# Editing a nanobody against a lipocalin-like domain

The target was a lipocalin-like domain-containing protein, with this sequence, which may cover only one domain: MSLDDKRAQISAMFYLSIDDADIDDCLGVSSISVSGNWIDFNISKCELKETRSAPGELVQQELSATCTDSSEANESFIREQCDGYGLLRIDYSNGERKVVGTDKNPVQLSIERSGSPVAITLSLKRSSAEFSKFLKSF

The starting binder was a 113-residue nanobody (VHH): QVQLQESGGGLVQAGGSLRLSCAASGNDVSLSNAGWYRQAPGKEREFVAAIYRYGKTDYADSVKGRFTISRDNAKNTVYLQMNSLKPEDTAVYYCASLNNDYWGQGTQVTVSS

Predicted starting complex, target first:
């Protein structure tokens, strides 16, 4: 896929601890209001896959994100965030902003240091009653 | 509370150019991830452009090739260079910090035919 592909791509991923977020969410509504100071994980690559096999089944959410800054300071910072629960904000190149998680079903990320060259990989694999929601704001 | 201050709006003829500026005041605002949004009368606020920490930029399809977002980190200021302006670009333009829940009061851009 060329770098000039016009399909929306993920441009950035942000994190907000559930403890720091002011959330207004209603079940069955495709958008969510979240106020707070989003933490930039400085992701070089991010993929999000969401599938529901049949009506009435849960949505399976899978995310993988890579941060090439593998410094001790950055790894320690990310590990601290991964010990808790929060929300992910995914910014797409077409301007869409989506949020994975809600106040009632927040996410927790797994962290791995691996690869050649070494990078930090963040991941989640979870079930949710709903697909990720569009961020209301701005 | 920290504020973002937009400037550079005004009245311009179709085909003309304007450069908008957004300056952050205070120590707590980062424009390392910043965006421009606009709202025309009777419409919802829409995305125009974003610039991310390492220089990646995104643009709405309607402005690609005509608008350029840039940043001067030393001045903590983000710019929107708007060229080849069209009447449909008429709107109030808002600057936003994508890291924080902060945005400015907006600057009016009016493009006459």
């Amino acid at each position: 896929m060329s770098l000039d592909d016009k399909r929306a791509q993920i441009s950035a991923m942000f994190y907000l601890s559930i403890d720091d977020a002011d959330i207004d969410d209603c079940l069955g509504v495709s958008s969510i209001s979240v106020s707070g100071n989003w933490i930039d994980f400085n992701i070089s690559k991010c993929e999000l896959k969401e599938t529901r096999s049949a009506p009435g089944e849960l949505v399976q959410q899978e995310l993988s994100a890579t941060c090439t800054d593998s410094s001790e300071a950055n790894e320690s910072f990310i590990r601290e965030q991964c010990d808790g629960y929060g929300l992910l904000r995914i910014d797409y190149s077409n301007g869409e902003r989506k949020v994975v998680g809600t106040d009632k079903n927040p996410v927790q990320l797994s962290i791995e240091r691996s690869g050649s060259p070494v990078a930090i990989t963040l991941s989640l694999k979870r079930s949710s009653a709903e697909f990720s929601k569009f961020l209301k704001s701005f | 509370q920290v504020q973002l201050q937009e400037s550079g709006g005004g009245l311009v003829q179709a085909g003309g150019s304007l450069r908008l500026s957004c300056a952050a005041s205070g120590n707590d605002v980062s424009l390392s991830n910043a965006g421009w949004y606009r709202q025309a009368p009777g419409k919802e606020r829409e995305f125009v452009a974003a610039i991310y920490r390492y220089g990646k930029t995104d643009y709405a399809d309607s402005v690609k090739g005509r608008f350029t977002i840039s940043r001067d980190n030393a001045k903590n200021t983000v710019y929107l260079q708007m060229n080849s302006l069209k009447p449909e670009d008429t709107a109030v333009y808002y600057c936003a910090s994508l890291n924080n829940d902060y945005w400015g009061q907006g600057t009016q851009v009016t493009v006459s035919s």

The site spanned several target strands, which carried S11, A12, F14, S44, K45, R89, D91, G95 and R97, and loops that included N37, W38, D40, N42, I43, S93, N94 and F138. It therefore mixed charged, polar and aromatic chemistry. The nanobody met it with all three complementarity-determining regions (CDRs) and part of its framework. Residues are numbered sequentially along each chain, without an antibody numbering scheme.

All structures and binding effects here were predicted by computation, not measured in a laboratory. Each candidate was made from the best design so far, called the current lead, and compared with it.

## Candidate 1: N99L

N99L, in CDR3, was predicted to be strongly deleterious. The binder's N99 had formed a backbone-to-backbone hydrogen bond with target W38, whereas the leucine variant could not be placed on the target with confidence. Leucine can make the same backbone bond, so that contact does not explain the result. Possibly its bulkier, nonpolar side chain fitted poorly here. The starting design remained the current lead.

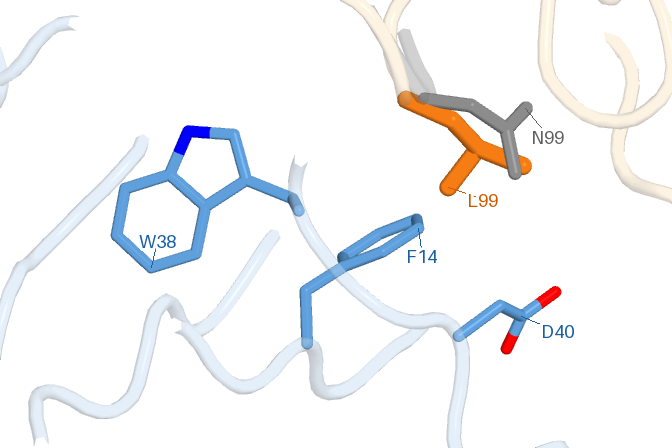
N99L laid onto the earlier pose near target F14, W38 and D40, with the old side chain in gray, the new one in orange and target residues in blue. The close-ups each come from a single predicted structure, whose polar contacts are dashed; the text counts only contacts that most of the models share.

## Candidate 2: Y54N

With Y54N in CDR2, the modelled interface improved. The tyrosine had packed against target N42 and hydrogen-bonded to it. Asparagine gave up that partner and bonded to the backbone of target I43. A short amide can both donate and accept hydrogen bonds, and it probably suited this exposed backbone better than a large ring did. Y54N was carried forward in the current lead.

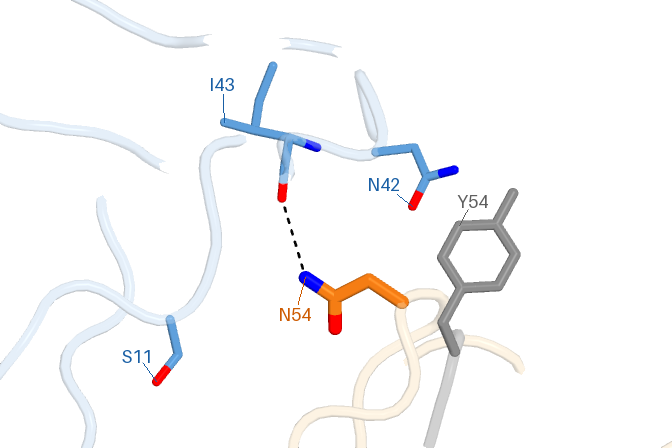
Y54N with target S11, N42 and I43.

## Candidate 3: Y52V and L98F

Together, Y52V in CDR2 and L98F in CDR3 were predicted to destabilize the complex severely. The binder's Y52 had rested against target S11, A12, F14 and D91, and had hydrogen-bonded to D91. Its L98 had made a backbone hydrogen bond to target R89.

No reliable pose emerged for the variant. Valine lacks the reach and hydroxyl of tyrosine, while phenylalanine could have crowded CDR3. Either edit might have been responsible, and neither was kept.

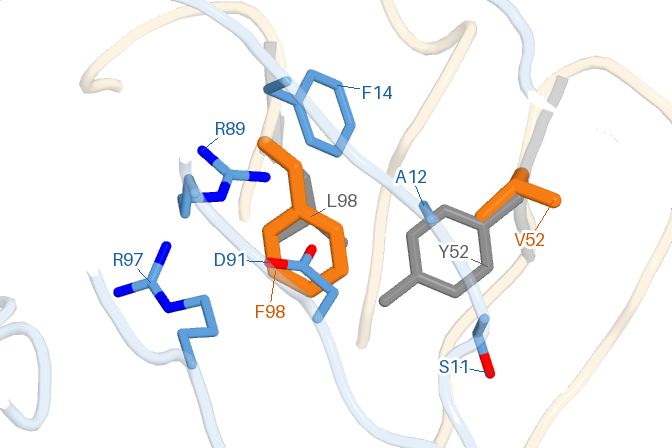
Y52V and L98F laid onto the earlier pose, with target S11, A12, F14, R89, D91 and R97.

## Candidate 4: D58N

The CDR2 edit D58N was predicted to be neutral. Aspartate had hydrogen-bonded to target S11 and packed against target S93. Asparagine, similar in shape but uncharged, preserved this and added a bond to the backbone of target Y92. The binder's N54 also gained a bond to the target's S11 backbone.

The negative charge thus appeared dispensable, and extra hydrogen bonds did not guarantee a better design. Polar groups must give up water to form such bonds, which can cancel the gain. The current lead was unchanged.

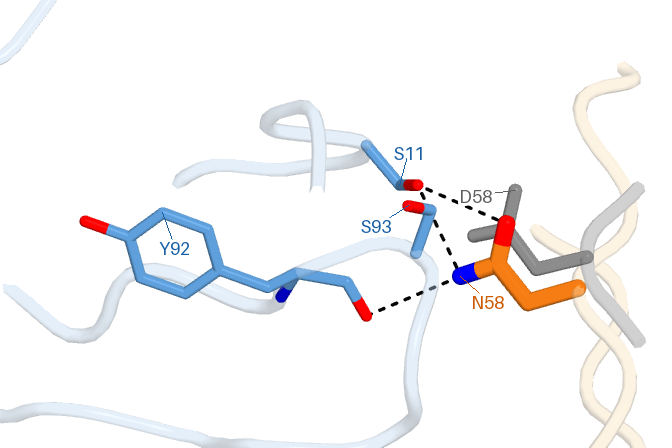
D58N with target S11, Y92 and S93.

## Candidate 5: D101I

The predicted effect of D101I, in CDR3, was strongly negative. The binder's D101 had formed a salt bridge with target R97, and without it no trustworthy pose was found. Isoleucine cannot pair with arginine's positive charge, so replacing the carboxylate with a hydrocarbon plausibly left that charge without a partner. The aspartate stayed.

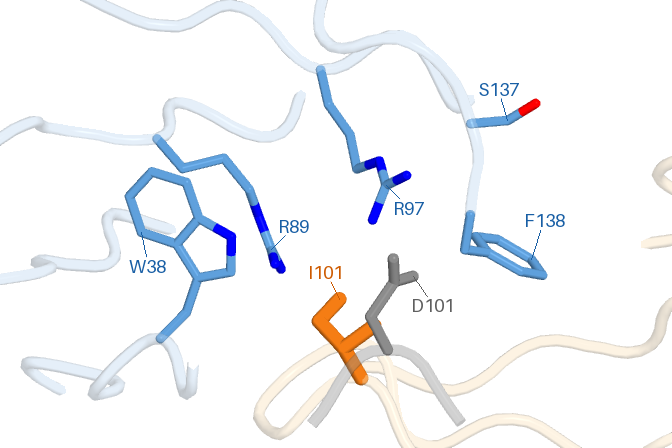
D101I with target W38, R89, R97, S137 and F138.

## Candidate 6: Y52F and D58F

The modelled interface deteriorated sharply with Y52F and D58F. Phenylalanine at binder position 52 retained a ring but lacked the hydroxyl available for bonding to target D91. At position 58, it replaced a small polar group that had bonded to target S11 and lain against target S93.

The variant's placement was uncertain. Lost hydrogen bonds and added bulk were both reasonable explanations, so this pair did not prove that the tyrosine hydroxyl was essential. Both edits were discarded.

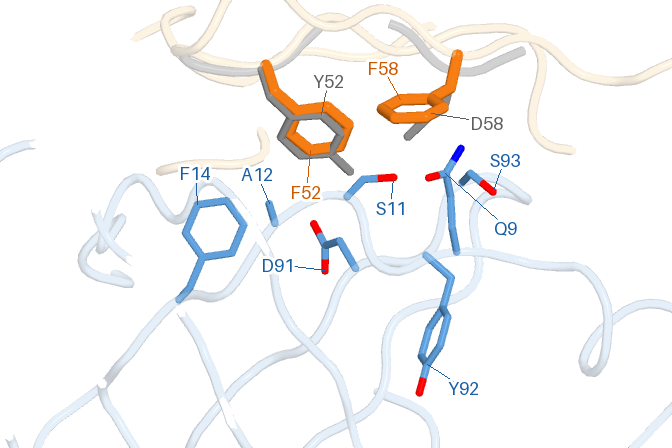
Y52F and D58F with target Q9, S11, A12, F14, D91, Y92 and S93.

## Candidate 7: N33T and D58N

Combining N33T in CDR1 with D58N was predicted to be deleterious. Like the asparagine before it, the binder's T33 packed against target F14 and hydrogen-bonded to target D40. N58 behaved as in candidate 4. Elsewhere in the binder, R53 gained packing and a backbone bond with target D40, N54 bonded to the target's S11 backbone, and F47 lost its packing against target N94.

Because D58N alone had been neutral on the same lead, the decline pointed to N33T, at least in this pairing. The largely preserved contacts offered no clear reason. The current lead stood.

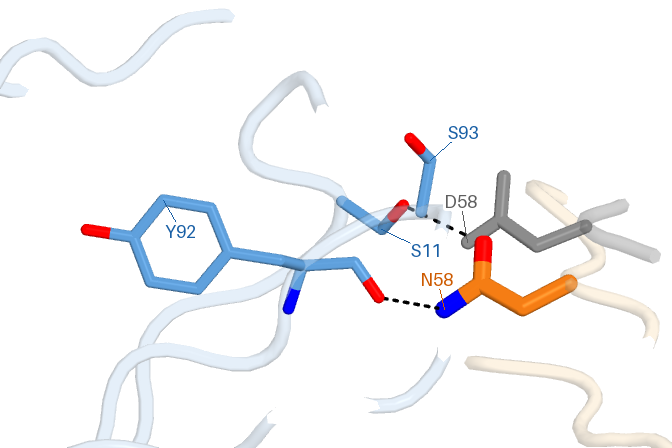
D58N with target S11, Y92 and S93.

## Candidate 8: Y52M and D101Y

Y52M with D101Y had a large negative predicted effect. Flexible methionine replaced the binder ring that had covered target S11, A12 and F14 and bonded to D91. Tyrosine replaced the charge that had paired with target R97. No dependable pose resulted, and since each position had held substantial contacts, the loss could not be assigned to one edit. Neither was retained.

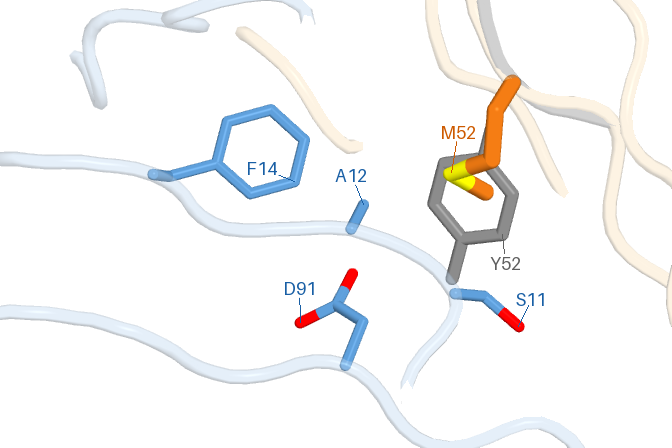
Y52M laid onto the earlier pose, with target S11, A12, F14 and D91.

## Candidate 9: D58G and N99T

D58G and N99T were jointly predicted to stabilize the complex. Glycine at binder position 58 lost the bond to target S11 and only grazed target S93. Threonine at position 99 lost the backbone bond to target W38, keeping light contact with W38 and F14.

The gains lay elsewhere in the binder. N54 bonded to the backbone of target S11, K56 to that of target S44, and Y59 formed a backbone-to-backbone bond with target S93. Removing a side chain may have let CDR2 settle against the target, although the edits' separate contributions were unresolved. Both entered the current lead.

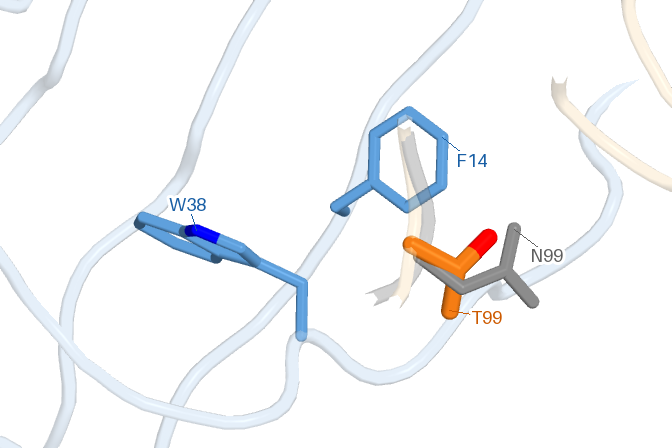
N99T with target F14 and W38.

## Candidate 10: N54Y and T99N

Restoring the starting residues with N54Y and T99N made the modelled interface deteriorate. The binder's N54 had bonded to the backbones of target S11 and I43, whereas tyrosine only packed against target N42. N99 recovered its backbone bond with target W38, in place of threonine's light contacts, and binder R53 gained a bond to target N42.

Those gains evidently did not compensate. The result agreed with the earlier preference for asparagine at 54, but did not isolate position 99. The current lead kept N54 and T99.

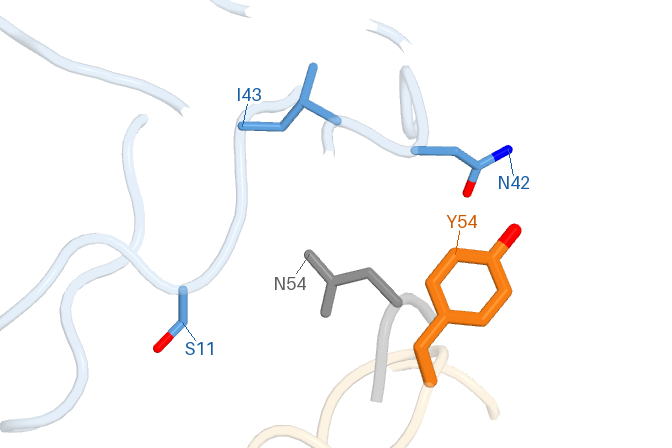
N54Y with target S11, N42 and I43.

## Candidate 11: D101H

D101H was predicted to be highly deleterious. In this lead, the binder's D101 had no persistent target contact, yet the histidine variant had no credible pose. A lost contact therefore could not explain the outcome. Aspartate may have supported the shape of CDR3, or offered a favorable charge near target R89 and R97 without a fixed salt bridge. It was retained.

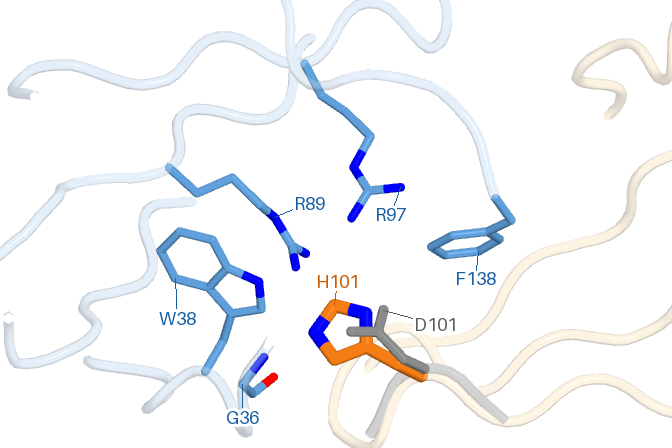
D101H laid onto the earlier pose, with target G36, W38, R89, R97 and F138.

## Candidate 12: Y59N

The predicted effect of Y59N, in CDR2, was negligible. Asparagine maintained the tyrosine's backbone-to-backbone hydrogen bond with target S93, suggesting that the ring was unnecessary for it. The binder's Y37 lost its packing against target F138, at no evident cost. The current lead did not change.

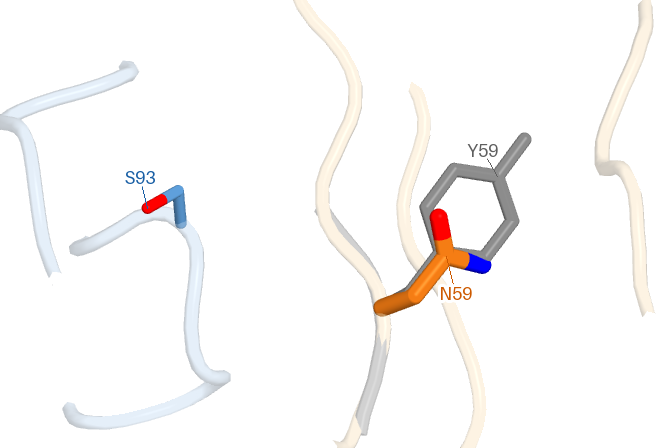
Y59N with target S93.

## Candidate 13: Y59H

Y59H left the modelled interface about as favorable as before. With this smaller, more polar ring, the backbone bond to target S93 again survived, and packing between binder Y37 and target F138 again disappeared. Histidine offered no apparent advantage and was not adopted.

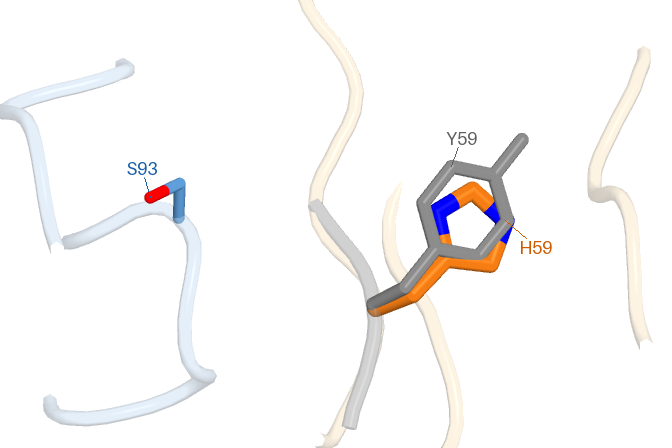
Y59H with target S93.

## Candidate 14: Y59D

Introducing a negative charge through Y59D was predicted to be neutral. Aspartate made the same backbone bond to target S93 as tyrosine had. Tolerance of such different chemistry suggested that the target engaged mainly the main chain here. Y59 stayed in the current lead.

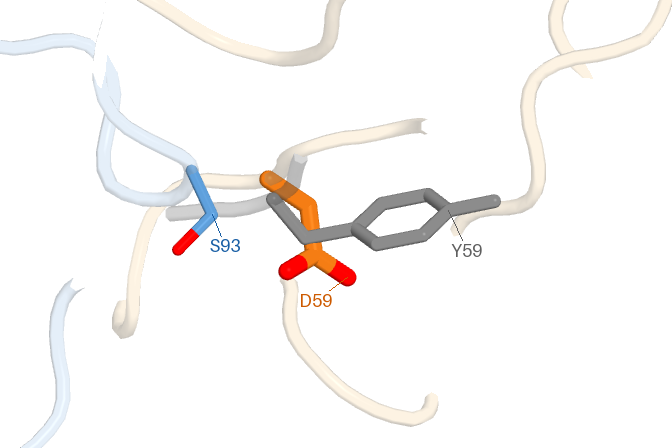
Y59D with target S93.

## Candidate 15: A96Q and D101Q

The CDR3 pair A96Q and D101Q was predicted to destabilize the complex greatly. Neither original binder residue had a lasting target contact in the current lead. In the variant, Q96 brushed target R97 and Q101 packed against target W38, but the pose shifted and binder Y37 lost its packing against target F138.

The longer side chains may have displaced the loop, or the missing negative charge may have mattered, as the other edits at 101 also suggested. The pair was not carried forward.

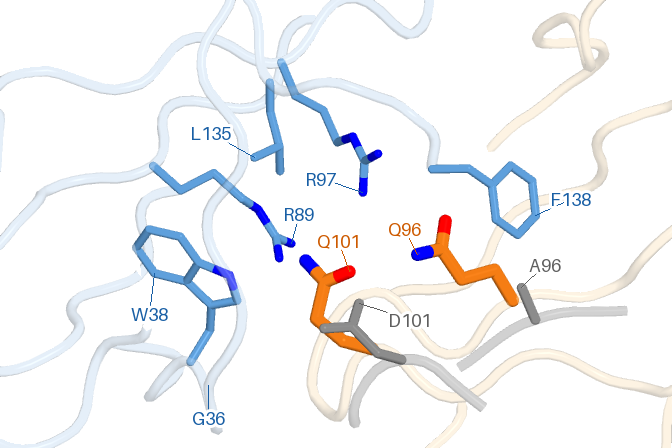
D101Q and A96Q with target G36, W38, R89, R97, L135 and F138.

## Candidate 16: S32Y

S32Y, in CDR1, was predicted to be beneficial. Neither serine nor tyrosine made a sustained contact with the target. The changes appeared in the binder's CDR3: L98 gained a backbone bond to target R97, while T99 packed against target F14 and made a backbone bond to target R89.

The effect was presumably indirect. The larger side chain may have helped position the neighboring loops, though the contacts did not reveal how. S32Y joined the current lead.

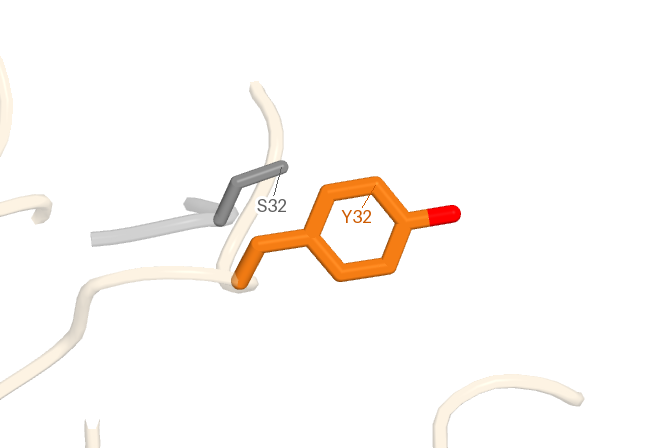
Close-up of S32Y, with no target residue near enough to be drawn.

## Candidate 17: Y59R

Y59R was predicted to leave the stability of the complex essentially unchanged. Long, positively charged arginine preserved the backbone bond to target S93, consistent with side-chain identity mattering little at this binder position. The current lead kept its tyrosine.

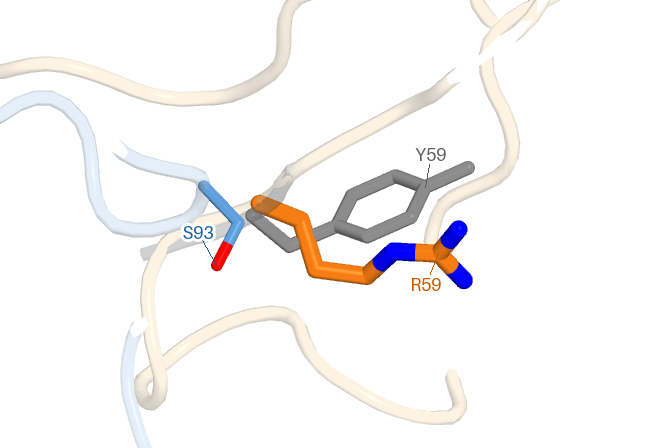
Y59R with target S93.

## The resulting design

Candidate 16 was the best design overall, carrying S32Y, Y54N, D58G and N99T. Its interface was modelled with confidence, and it was predicted to be a large improvement on the start.

Its sequence was: QVQLQESGGGLVQAGGSLRLSCAASGNDVSLYNAGWYRQAPGKEREFVAAIYRNGKTGYADSVKGRFTISRDNAKNTVYLQMNSLKPEDTAVYYCASLTNDYWGQGTQVTVSS

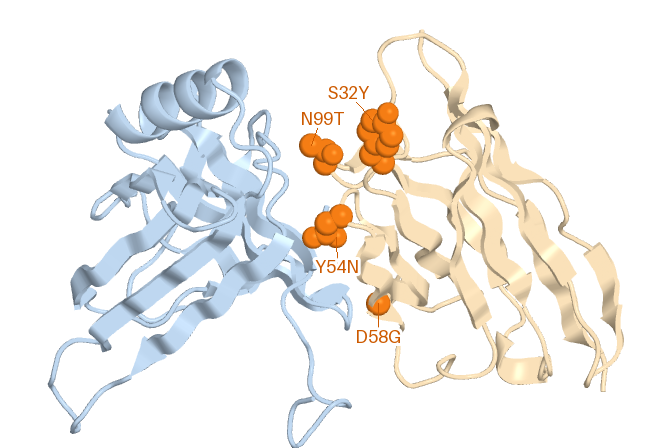
The whole final complex, with the target in pale blue, the binder in pale orange and side chains that differ from the start as orange spheres.

## What this target wants from a binder

In CDR2, the predictions favored tyrosine at 52, packed against target S11, A12 and F14 and bonded to D91. Every replacement fared badly, though each came with another edit. Position 54 favored a short amide over tyrosine, reaching the target backbone at S11 and I43. Binder K56 bonded to the target backbone at I10 and S44, and R53 packed against target N42. Glycine at 58 was favored together with threonine at 99, while position 59 accepted varied side chains around its backbone bond to target S93.

In CDR3, the predictions favored keeping aspartate at 101, which in the final model paired with target R97 and packed against F138. Binder L98 and T99 presented their backbones to target R89, L98 also reached R97, and N100 engaged target N37 and W38. In CDR1, they favored asparagine at 33 against target F14 and D40, and tyrosine at 32, apparently as indirect support. Framework residues F47 and W103 added aromatic packing, the former against target N94 and G95 and the latter against F138.

The predictions argued against replacing binder D101 or putting leucine at 99, and more tentatively against altering Y52 or N33, or adding bulk at 58, 96 or 98. Overall, they favored preserving the aromatic and acidic anchors while letting the loops form hydrogen bonds that involve the backbone of either partner.